# A helical minibinder against dihydrofolate reductase

The starting design is an 82-residue minibinder that lays its first helix across dihydrofolate reductase from Bacillales, with its second and fourth helices supplying further contacts.

Target sequence: MRKLIVYMATSLDGYIADNKGSYDWLAENLRELDLTTFHASVDTVLLGRVTHDQIVNEIERQHHPYPNVQSYVFTRSERENTESITYTHASVCDVVRELKTQDGKDIWLLGGTALVGQLQRENLIDEYHITTLPVLLGDGVPLFSKQKEAKQLGLNEVIVRGSKVITKYCVK

Starting binder sequence: SAFILFLAIFYVYFLILKSGLKDSEKPERFAEVILALSKISEKEAKELLEKWAKKFSETKDTEELDKAYSDFAKEFVKKNMR

This is the structural model for those sequences.
Amino acid sequence: MRKLIVYMATSLDGYIADNKGSYDWLAENLRELDLTTFHASVDTVLLGRVTHDQIVNEIERQHHPYPNVQSYVFTRSERENTESITYTHASVCDVVRELKTQDGKDIWLLGGTALVGQLQRENLIDEYHITTLPVLLGDGVPLFSKQKEAKQLGLNEVIVRGSKVITKYCVK
Amino acid sequence: SAFILFLAIFYVYFLILKSGLKDSEKPERFAEVILALSKISEKEAKELLEKWAKKFSETKDTEELDKAYSDFAKEFVKKNMR
């Protein structure tokens, strides 16, 4: 069955971005996110509203299709789908439930914290692949929103890459 | 913001890895797409593309290629946040 995977780097104190405009800490770790291995297991990407206008519009303008990846952009904007990009105002939870009934590779949740929170509340996230970076940001955008109940995770794998730790958790 | 630019880099790099392009073609396509997302001048974009296309053509393995992508990402973000 297809798995929904959160694949993200965070600071040690759990932030995916800071409030100060600092960005060097993320750029240093692009290679260390192990995308060369991860991409083989994934054929679908979920994109939140924040990434929509800048990233996807410019890729479309170049008229070079990427048919090996299906991308879902969760937006209120009305736009025509392409062969490889679906624009939708449907619930991300409903879309994920439908995708999980289909054959395919795994699904990468690339979108922002709001999508993570929605999918977590509905117990739709199957795995958490978190690269912990050796930095304390002190404040910023947290990866995980507040939830009413604690969720227990199982540990699948720990990989140490220099000063970084990649942990792969599953939902029990 | 800088975070959005880094998400763009991750997403585009992922698309290029899945693309079916020859390994020798991937770096130029990556740089071309990422530079089109920038608001830097056409002259700066051409200079940056030529610089990184040369470096990418000289890489010998996946580890060197990933490092070259990371170094390009740093320079790209720096120029866009000036």

Helix 1 presents a largely hydrophobic face. The binder's Phe3, Phe6, Leu7 and Phe10 line its early turns, while Tyr11, Phe14 and Leu15 meet a target patch that includes Val45, Leu47, Tyr66, Val69 and Trp108. From helix 2, Arg29 hydrogen-bonds to the target's His64, and helix 4 runs past the target's Thr36, Ala27 and Tyr23.

Each trial makes substitutions in the incumbent, the best design so far. Every structure and binding outcome here is a computed prediction, presumably a reasonable guess, and none has been measured.

## The hydrophobic face of helix 1

In trial 1, predicted affinity after F6V+V77P is reduced. The binder's Phe6 rests on the target's Tyr23, Leu26 and Ala27, and its Val77 shares that tyrosine. The variant cannot be placed reliably, so its contacts are unknown. Valine has less reach than phenylalanine and proline tends to disrupt a helix, so either could loosen this corner.

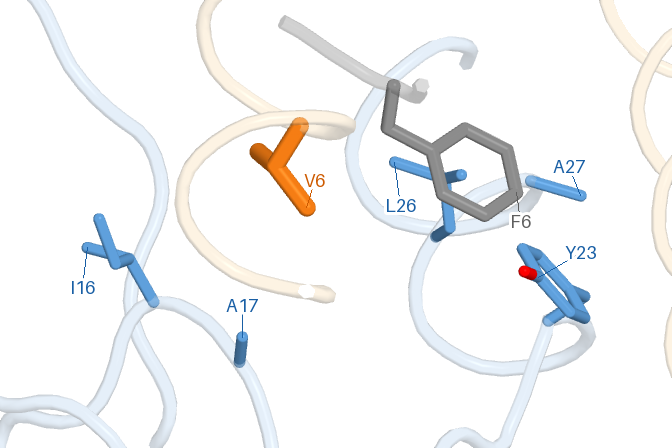
F6V beside target Tyr23, Leu26 and Ala27, with the old side chain in gray, the new one in orange and target residues in blue. In every panel, a dashed line is a polar contact in that particular model; the text goes by what most predictions agree on, which may be fewer bonds.

With L15F+V77I, in trial 2, computed affinity falls sharply. The binder's Leu15 fits against the target's Tyr66 and Val69, where a rigid ring may be too bulky. Isoleucine adds just one carbon near the target's Tyr23, which seems the milder change, but no clear binding pose emerges to support that reading.

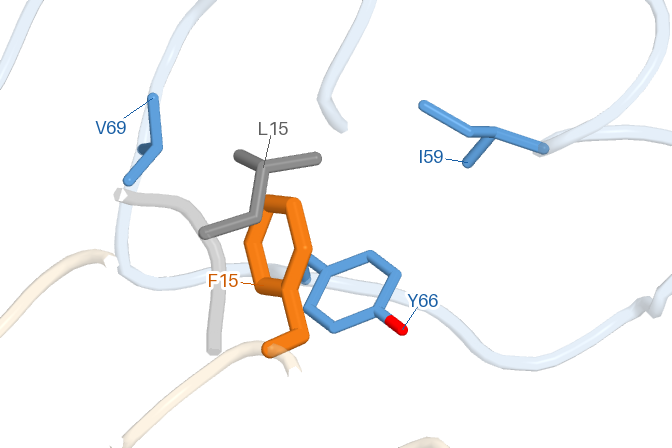
L15F, overlaid on the incumbent's pose, near target Ile59, Tyr66 and Val69.

If L7F+F14Y+D66S is introduced, as in trial 3, the predicted verdict is severe impairment. The binder's Phe14 nestles among the target's His39, Val42, Val45, Val69 and Trp108, mostly nonpolar surroundings where a hydroxyl could be costly to bury. The binder's Leu7 also grows beside the target's Thr51, while its Asp66 only grazes Thr36 to begin with. The variant's position is uncertain, and the blame cannot be divided.

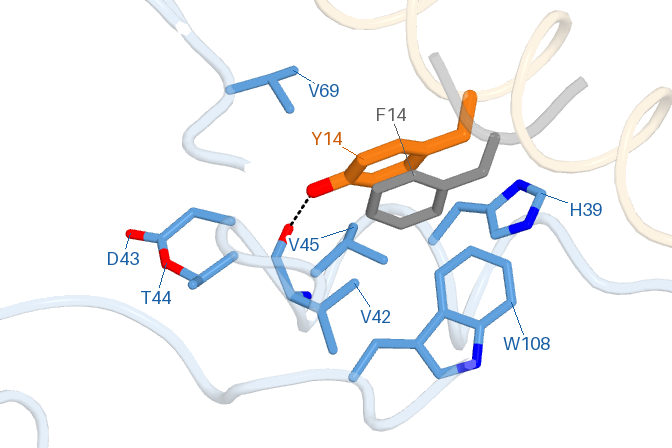
F14Y among target His39, Val42, Val45, Val69 and Trp108.

Swapped into the incumbent, still the starting design, L7Q+F10Q boosts predicted binding in trial 4. Binder position 7 trades the target's Thr51 for Leu110. Where Phe10 covers the target's Leu30, Leu33 and Leu35, Gln10 keeps only Leu35, and the binder's Phe6 loses touch with the target's Ala27.

These contacts do not readily explain the gain. Glutamine is flexible and comfortable in a helix, so perhaps the pair lets helix 1 settle with less crowding. Both substitutions are carried forward.

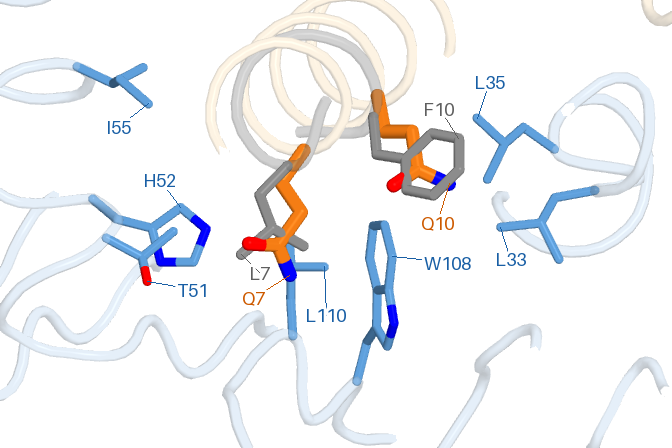
L7Q and F10Q with target Leu33, Leu35, Thr51, Trp108 and Leu110.

Where A2I+L15Y+A36N is made, in trial 5, modelled affinity drops steeply. The binder's Ala2 and Ala36 lie against the target's Tyr23 and Glu58 respectively, and its Leu15 against Tyr66 and Val69. Every replacement is larger, so crowding is a plausible cause, though there is no dependable model of the new complex.

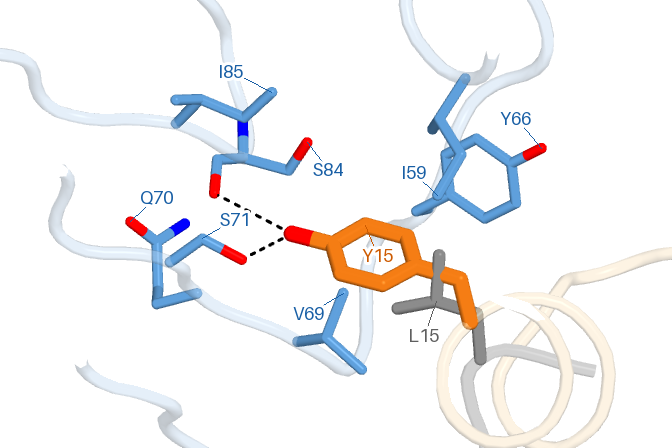
L15Y beside target Ile59, Tyr66, Val69 and Ser71.

The I4A+F6L+G20A variant of trial 6 looks, in prediction, like a far worse binder than the incumbent. The binder's Ile4 and Phe6 now touch the target's Thr51 and Leu30, and both side chains shrink. Its Gly20, in the loop after helix 1, just brushes the target's Asn68. Lost packing or a less flexible loop could explain why the variant finds no definite seat.

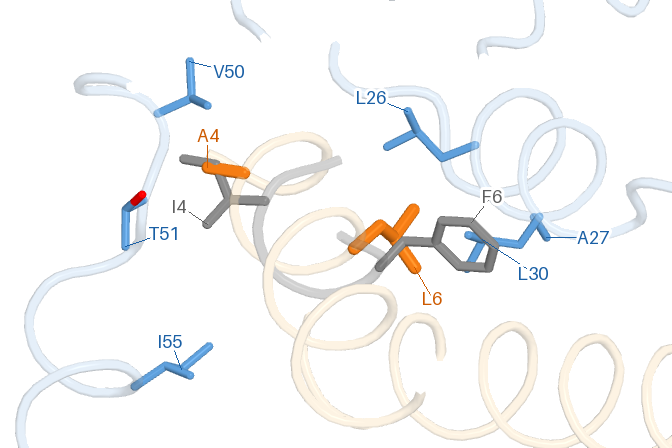
I4A and F6L near target Leu26, Leu30, Val50 and Thr51.

## The loop and the flanking helices

For trial 7, expected affinity after R29L+D66R is greatly reduced. In the incumbent, Arg29 hydrogen-bonds to the target's His64 and Tyr66, and Asp66 to both the side chain and backbone of the target's Thr36. Leucine's side chain cannot hydrogen-bond, and arginine is a donor where aspartate is an acceptor. A positive charge might seem to suit the target's nearby Asp34, yet the pair yields no trustworthy pose.

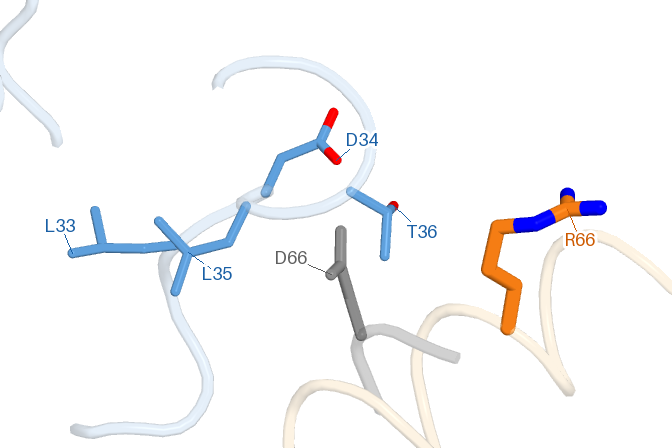
D66R, overlaid on the incumbent's pose, beside target Leu33, Asp34, Leu35 and Thr36.

With S19A+A36L+D71Y, in trial 8, predicted affinity falls a long way. The binder's Ser19 touches the target's Tyr66 and its Ala36 touches Glu58, while its Asp71 has no lasting partner. Leucine may not fit where alanine does, or the loop may depend on serine. With the variant's placement unresolved, the contacts offer no firm explanation.

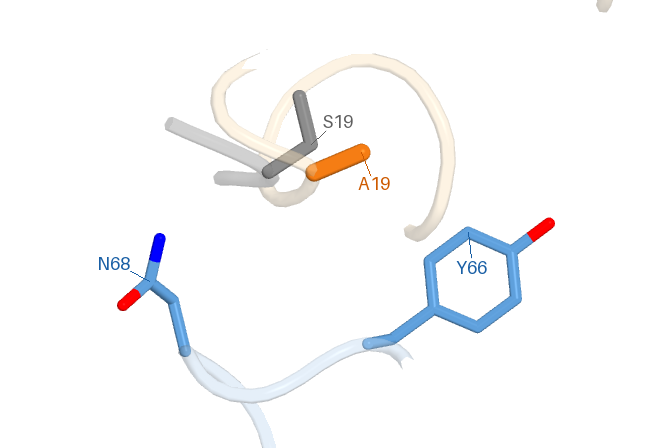
S19A next to target Tyr66 and Asn68.

## Helices 1 and 2 side by side

If Y11W+V33P+A36L is introduced, in trial 9, the computed verdict is a large loss of binding. The binder's Tyr11 lies against the target's Val45, Leu47, Ile59 and Leu110 and hydrogen-bonds to Ser71. Tryptophan is bulkier and lacks the hydroxyl. The binder's Val33 makes only glancing contact, but proline there could distort helix 2, which also takes the larger Leu36. No convincing complex results.

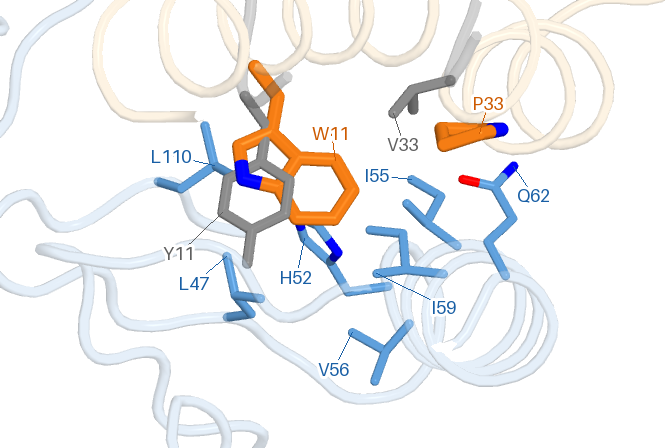
Y11W and V33P near target Leu47, Ile55, Ile59, Gln62 and Leu110.

Swapped into the incumbent for trial 10, Y11Q+L15D badly impairs predicted binding. Glutamine removes the ring that meets the target's Val45 and Leu47, and aspartate brings a charge to the target's Tyr66 and Val69. The new contacts cannot be read with confidence, but this greasy patch probably offers polar groups little in return for shedding their water.

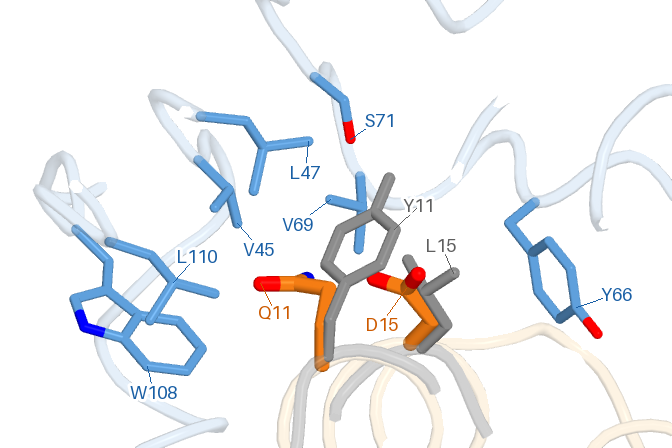
Y11Q and L15D, overlaid on the incumbent's pose, with target Val45, Leu47, Tyr66, Val69 and Ser71.

Where K18L+R29D is made, in trial 11, expected affinity plunges. The binder's Lys18 sits near the target's Lys105, an apparent repulsion, but it also hydrogen-bonds to the backbone of the target's His39 and Val42. Leucine cannot supply those bonds, and aspartate at binder position 29 may be too short to reach the target's His64. Losing these polar anchors could be why the pose becomes uncertain.

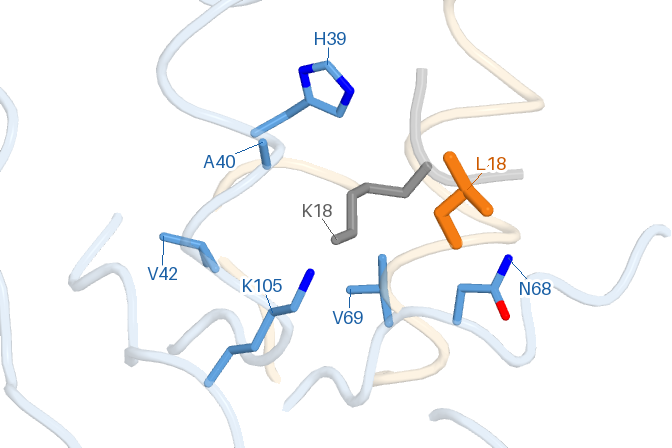
K18L, overlaid on the incumbent's pose, near target His39, Val42, Asn68 and Lys105.

Trial 12's I4F+F6Y+L15F variant is predicted to be a much poorer binder than the incumbent. It enlarges the side chains facing the target's Thr51, Leu30 and the Tyr66 and Val69 pair, and no reliable arrangement is found. An aromatic ring at binder position 15 again accompanies a large loss, which suggests limited room, although that substitution is never made alone.

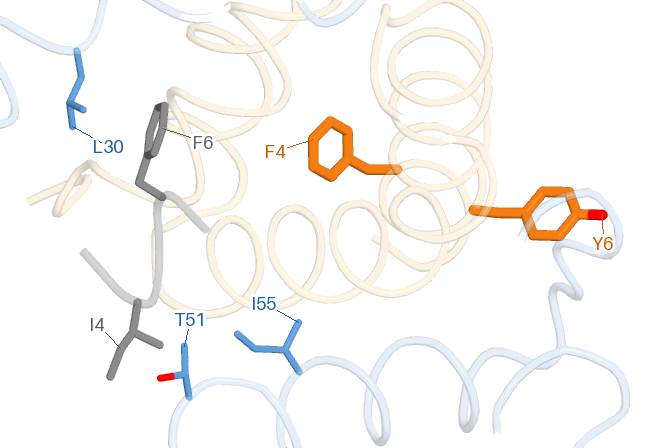
I4F and F6Y, overlaid on the incumbent's pose, beside target Leu30, Thr51 and Ile55.

## Helix 4 and its neighbours

In trial 13, modelled affinity after R29T+S70Q is much reduced. Threonine is probably too short to reproduce the bonds from the binder's Arg29 to the target's His64 and Tyr66. On helix 4, Ser70 sits against the target's Arg31, where glutamine needs more space. Both ideas are tentative because the variant has no well-defined pose.

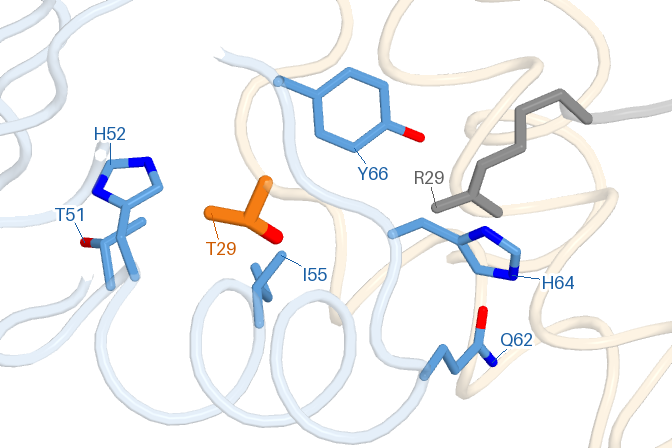
R29T, overlaid on the incumbent's pose, near target Gln62, His64 and Tyr66.

With F6L+S24K+K74Y, in trial 14, predicted affinity rises. The binder's Lys74 touches the target's Ala27 and hydrogen-bonds to its backbone; Tyr74 gives up that bond but spreads across both Ala27 and Leu30. The binder's Leu6 keeps the contact with the target's Leu30, and position 24 has no steady partner before or after. Elsewhere, the binder's Tyr13 and Asp66 gain packing against the target's His39 and Leu35 respectively.

Better cover for the target's hydrophobic Leu30 is a plausible reason, though no substitution can take sole credit. The result also suggests that F6L is not the main problem in trial 6. This variant becomes the incumbent.

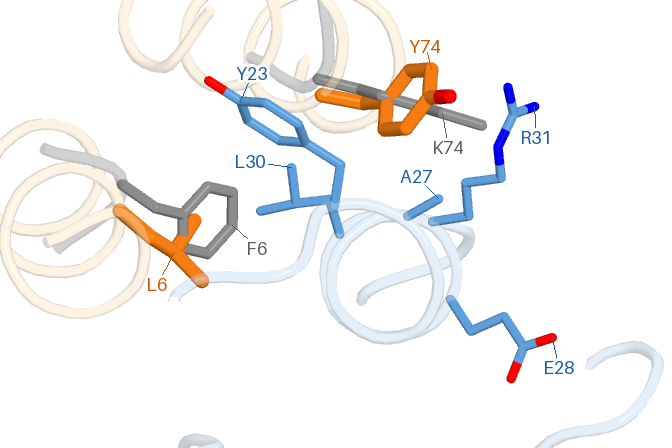
K74Y and F6L around target Tyr23, Ala27, Leu30 and Arg31.

## The two ends of helix 1

If F14E+L15P+A36M is introduced, in trial 15, the forecast is a heavy loss of binding. Glutamate puts a charge where the binder's Phe14 meets the target's Val42, Val45, Val69 and Trp108. Proline threatens helix 1 and removes the leucine touching the target's Ile59, Tyr66 and Val69, while methionine adds bulk by Glu58. Any of these could account for the lack of a credible pose.

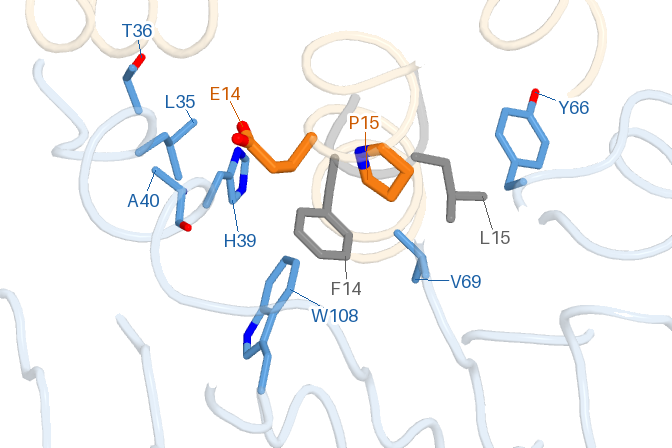
F14E and L15P, overlaid on the incumbent's pose, with target His39, Tyr66, Val69 and Trp108.

Swapped into the incumbent in trial 16, F3Y+V33R strongly impairs computed binding. The binder's Phe3 lies on the target's nonpolar Met8, Ile16 and Ala17, where a hydroxyl may lack a partner. Its Val33 only skims the target's Gln62, and a long, charged arginine might crowd the interface or the binder's own fold. The variant's position is too doubtful to tell.

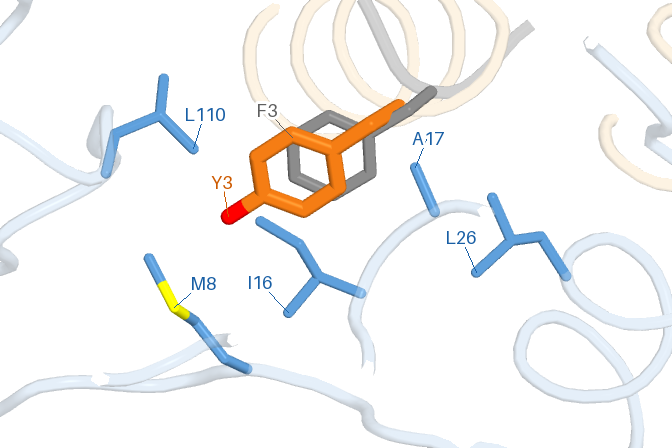
F3Y among target Met8, Ile16, Ala17, Leu26 and Leu110.

## The rim of the interface

Where L21E+D66I+M81L is made, in trial 17, predicted affinity slips far below the incumbent's. The binder's Asp66 lies along the target's Leu33, Asp34 and Leu35, hydrogen-bonding to the backbone of Leu35 and Thr36 and to the Thr36 side chain. Ile66 merely touches that threonine. The binder's Glu21 hardly reaches the target's His64, on which Leu21 rests, and its Leu81 loses methionine's contact with the target's Tyr23.

The binder's Tyr13, Thr62 and Tyr69 also lose their packing on the target's His39, Thr36 and Leu35, although its Ile9 gains a contact with Leu30. The pattern suggests that helix 4 loosens its hold, and the variant is not kept.

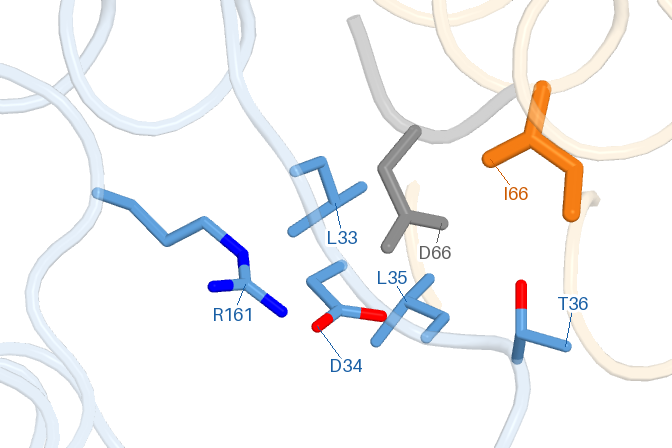
D66I beside target Leu33, Asp34, Leu35, Thr36 and Arg161.

## What this target wants

The best design overall comes from trial 14. It carries F6L+L7Q+F10Q+S24K+K74Y, has a confidently modelled interface, and is predicted to bind far better than the starting design.

Final binder sequence: SAFILLQAIQYVYFLILKSGLKDKEKPERFAEVILALSKISEKEAKELLEKWAKKFSETKDTEELDKAYSDFAYEFVKKNMR

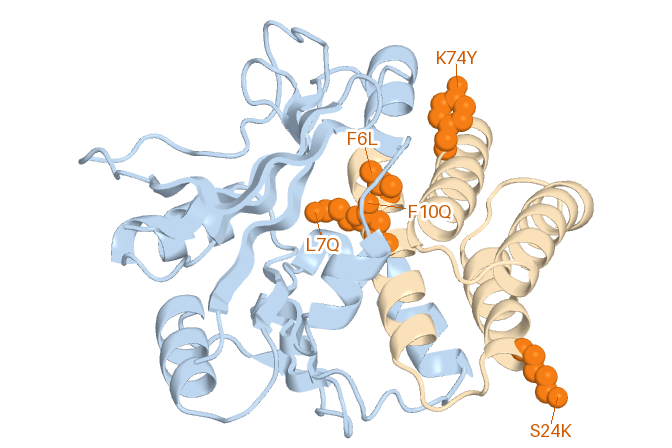
The final complex, with the target in pale blue, the binder in pale orange and the side chains that differ from the start as orange spheres.

The predictions favor a closely fitted hydrophobic face on helix 1. That means Phe3 on the target's Met8, Ile16 and Ala17; Tyr11 on the target's Val45 and Leu47, with a hydrogen bond to Ser71; Phe14 by the target's Val42 and Trp108; and an aliphatic Leu15 on the target's Tyr66 and Val69. Binder positions 7 and 10 do better as a pair of glutamines. In the final model, the first hydrogen-bonds to the backbone of the target's Leu110 and the second rests on Trp108.

Around that core, the predictions favor the binder's Leu6 and Tyr74 together over the target's Leu30. They also favor keeping its polar anchors: Lys18 for the target backbone at His39 and Val42, Arg29 for the target's His64, and Asp66 for the target's Leu35 and Thr36. A nearby like charge appears to be a poor reason to give up such bonds.

Since substitutions always come in groups, the cautions for individual positions are inferences. The predictions lean against prolines within helices, extra bulk at binder positions 15 and 36, added hydroxyls on Phe3 and Phe14, charges in the hydrophobic core, and shorter side chains in place of Arg29.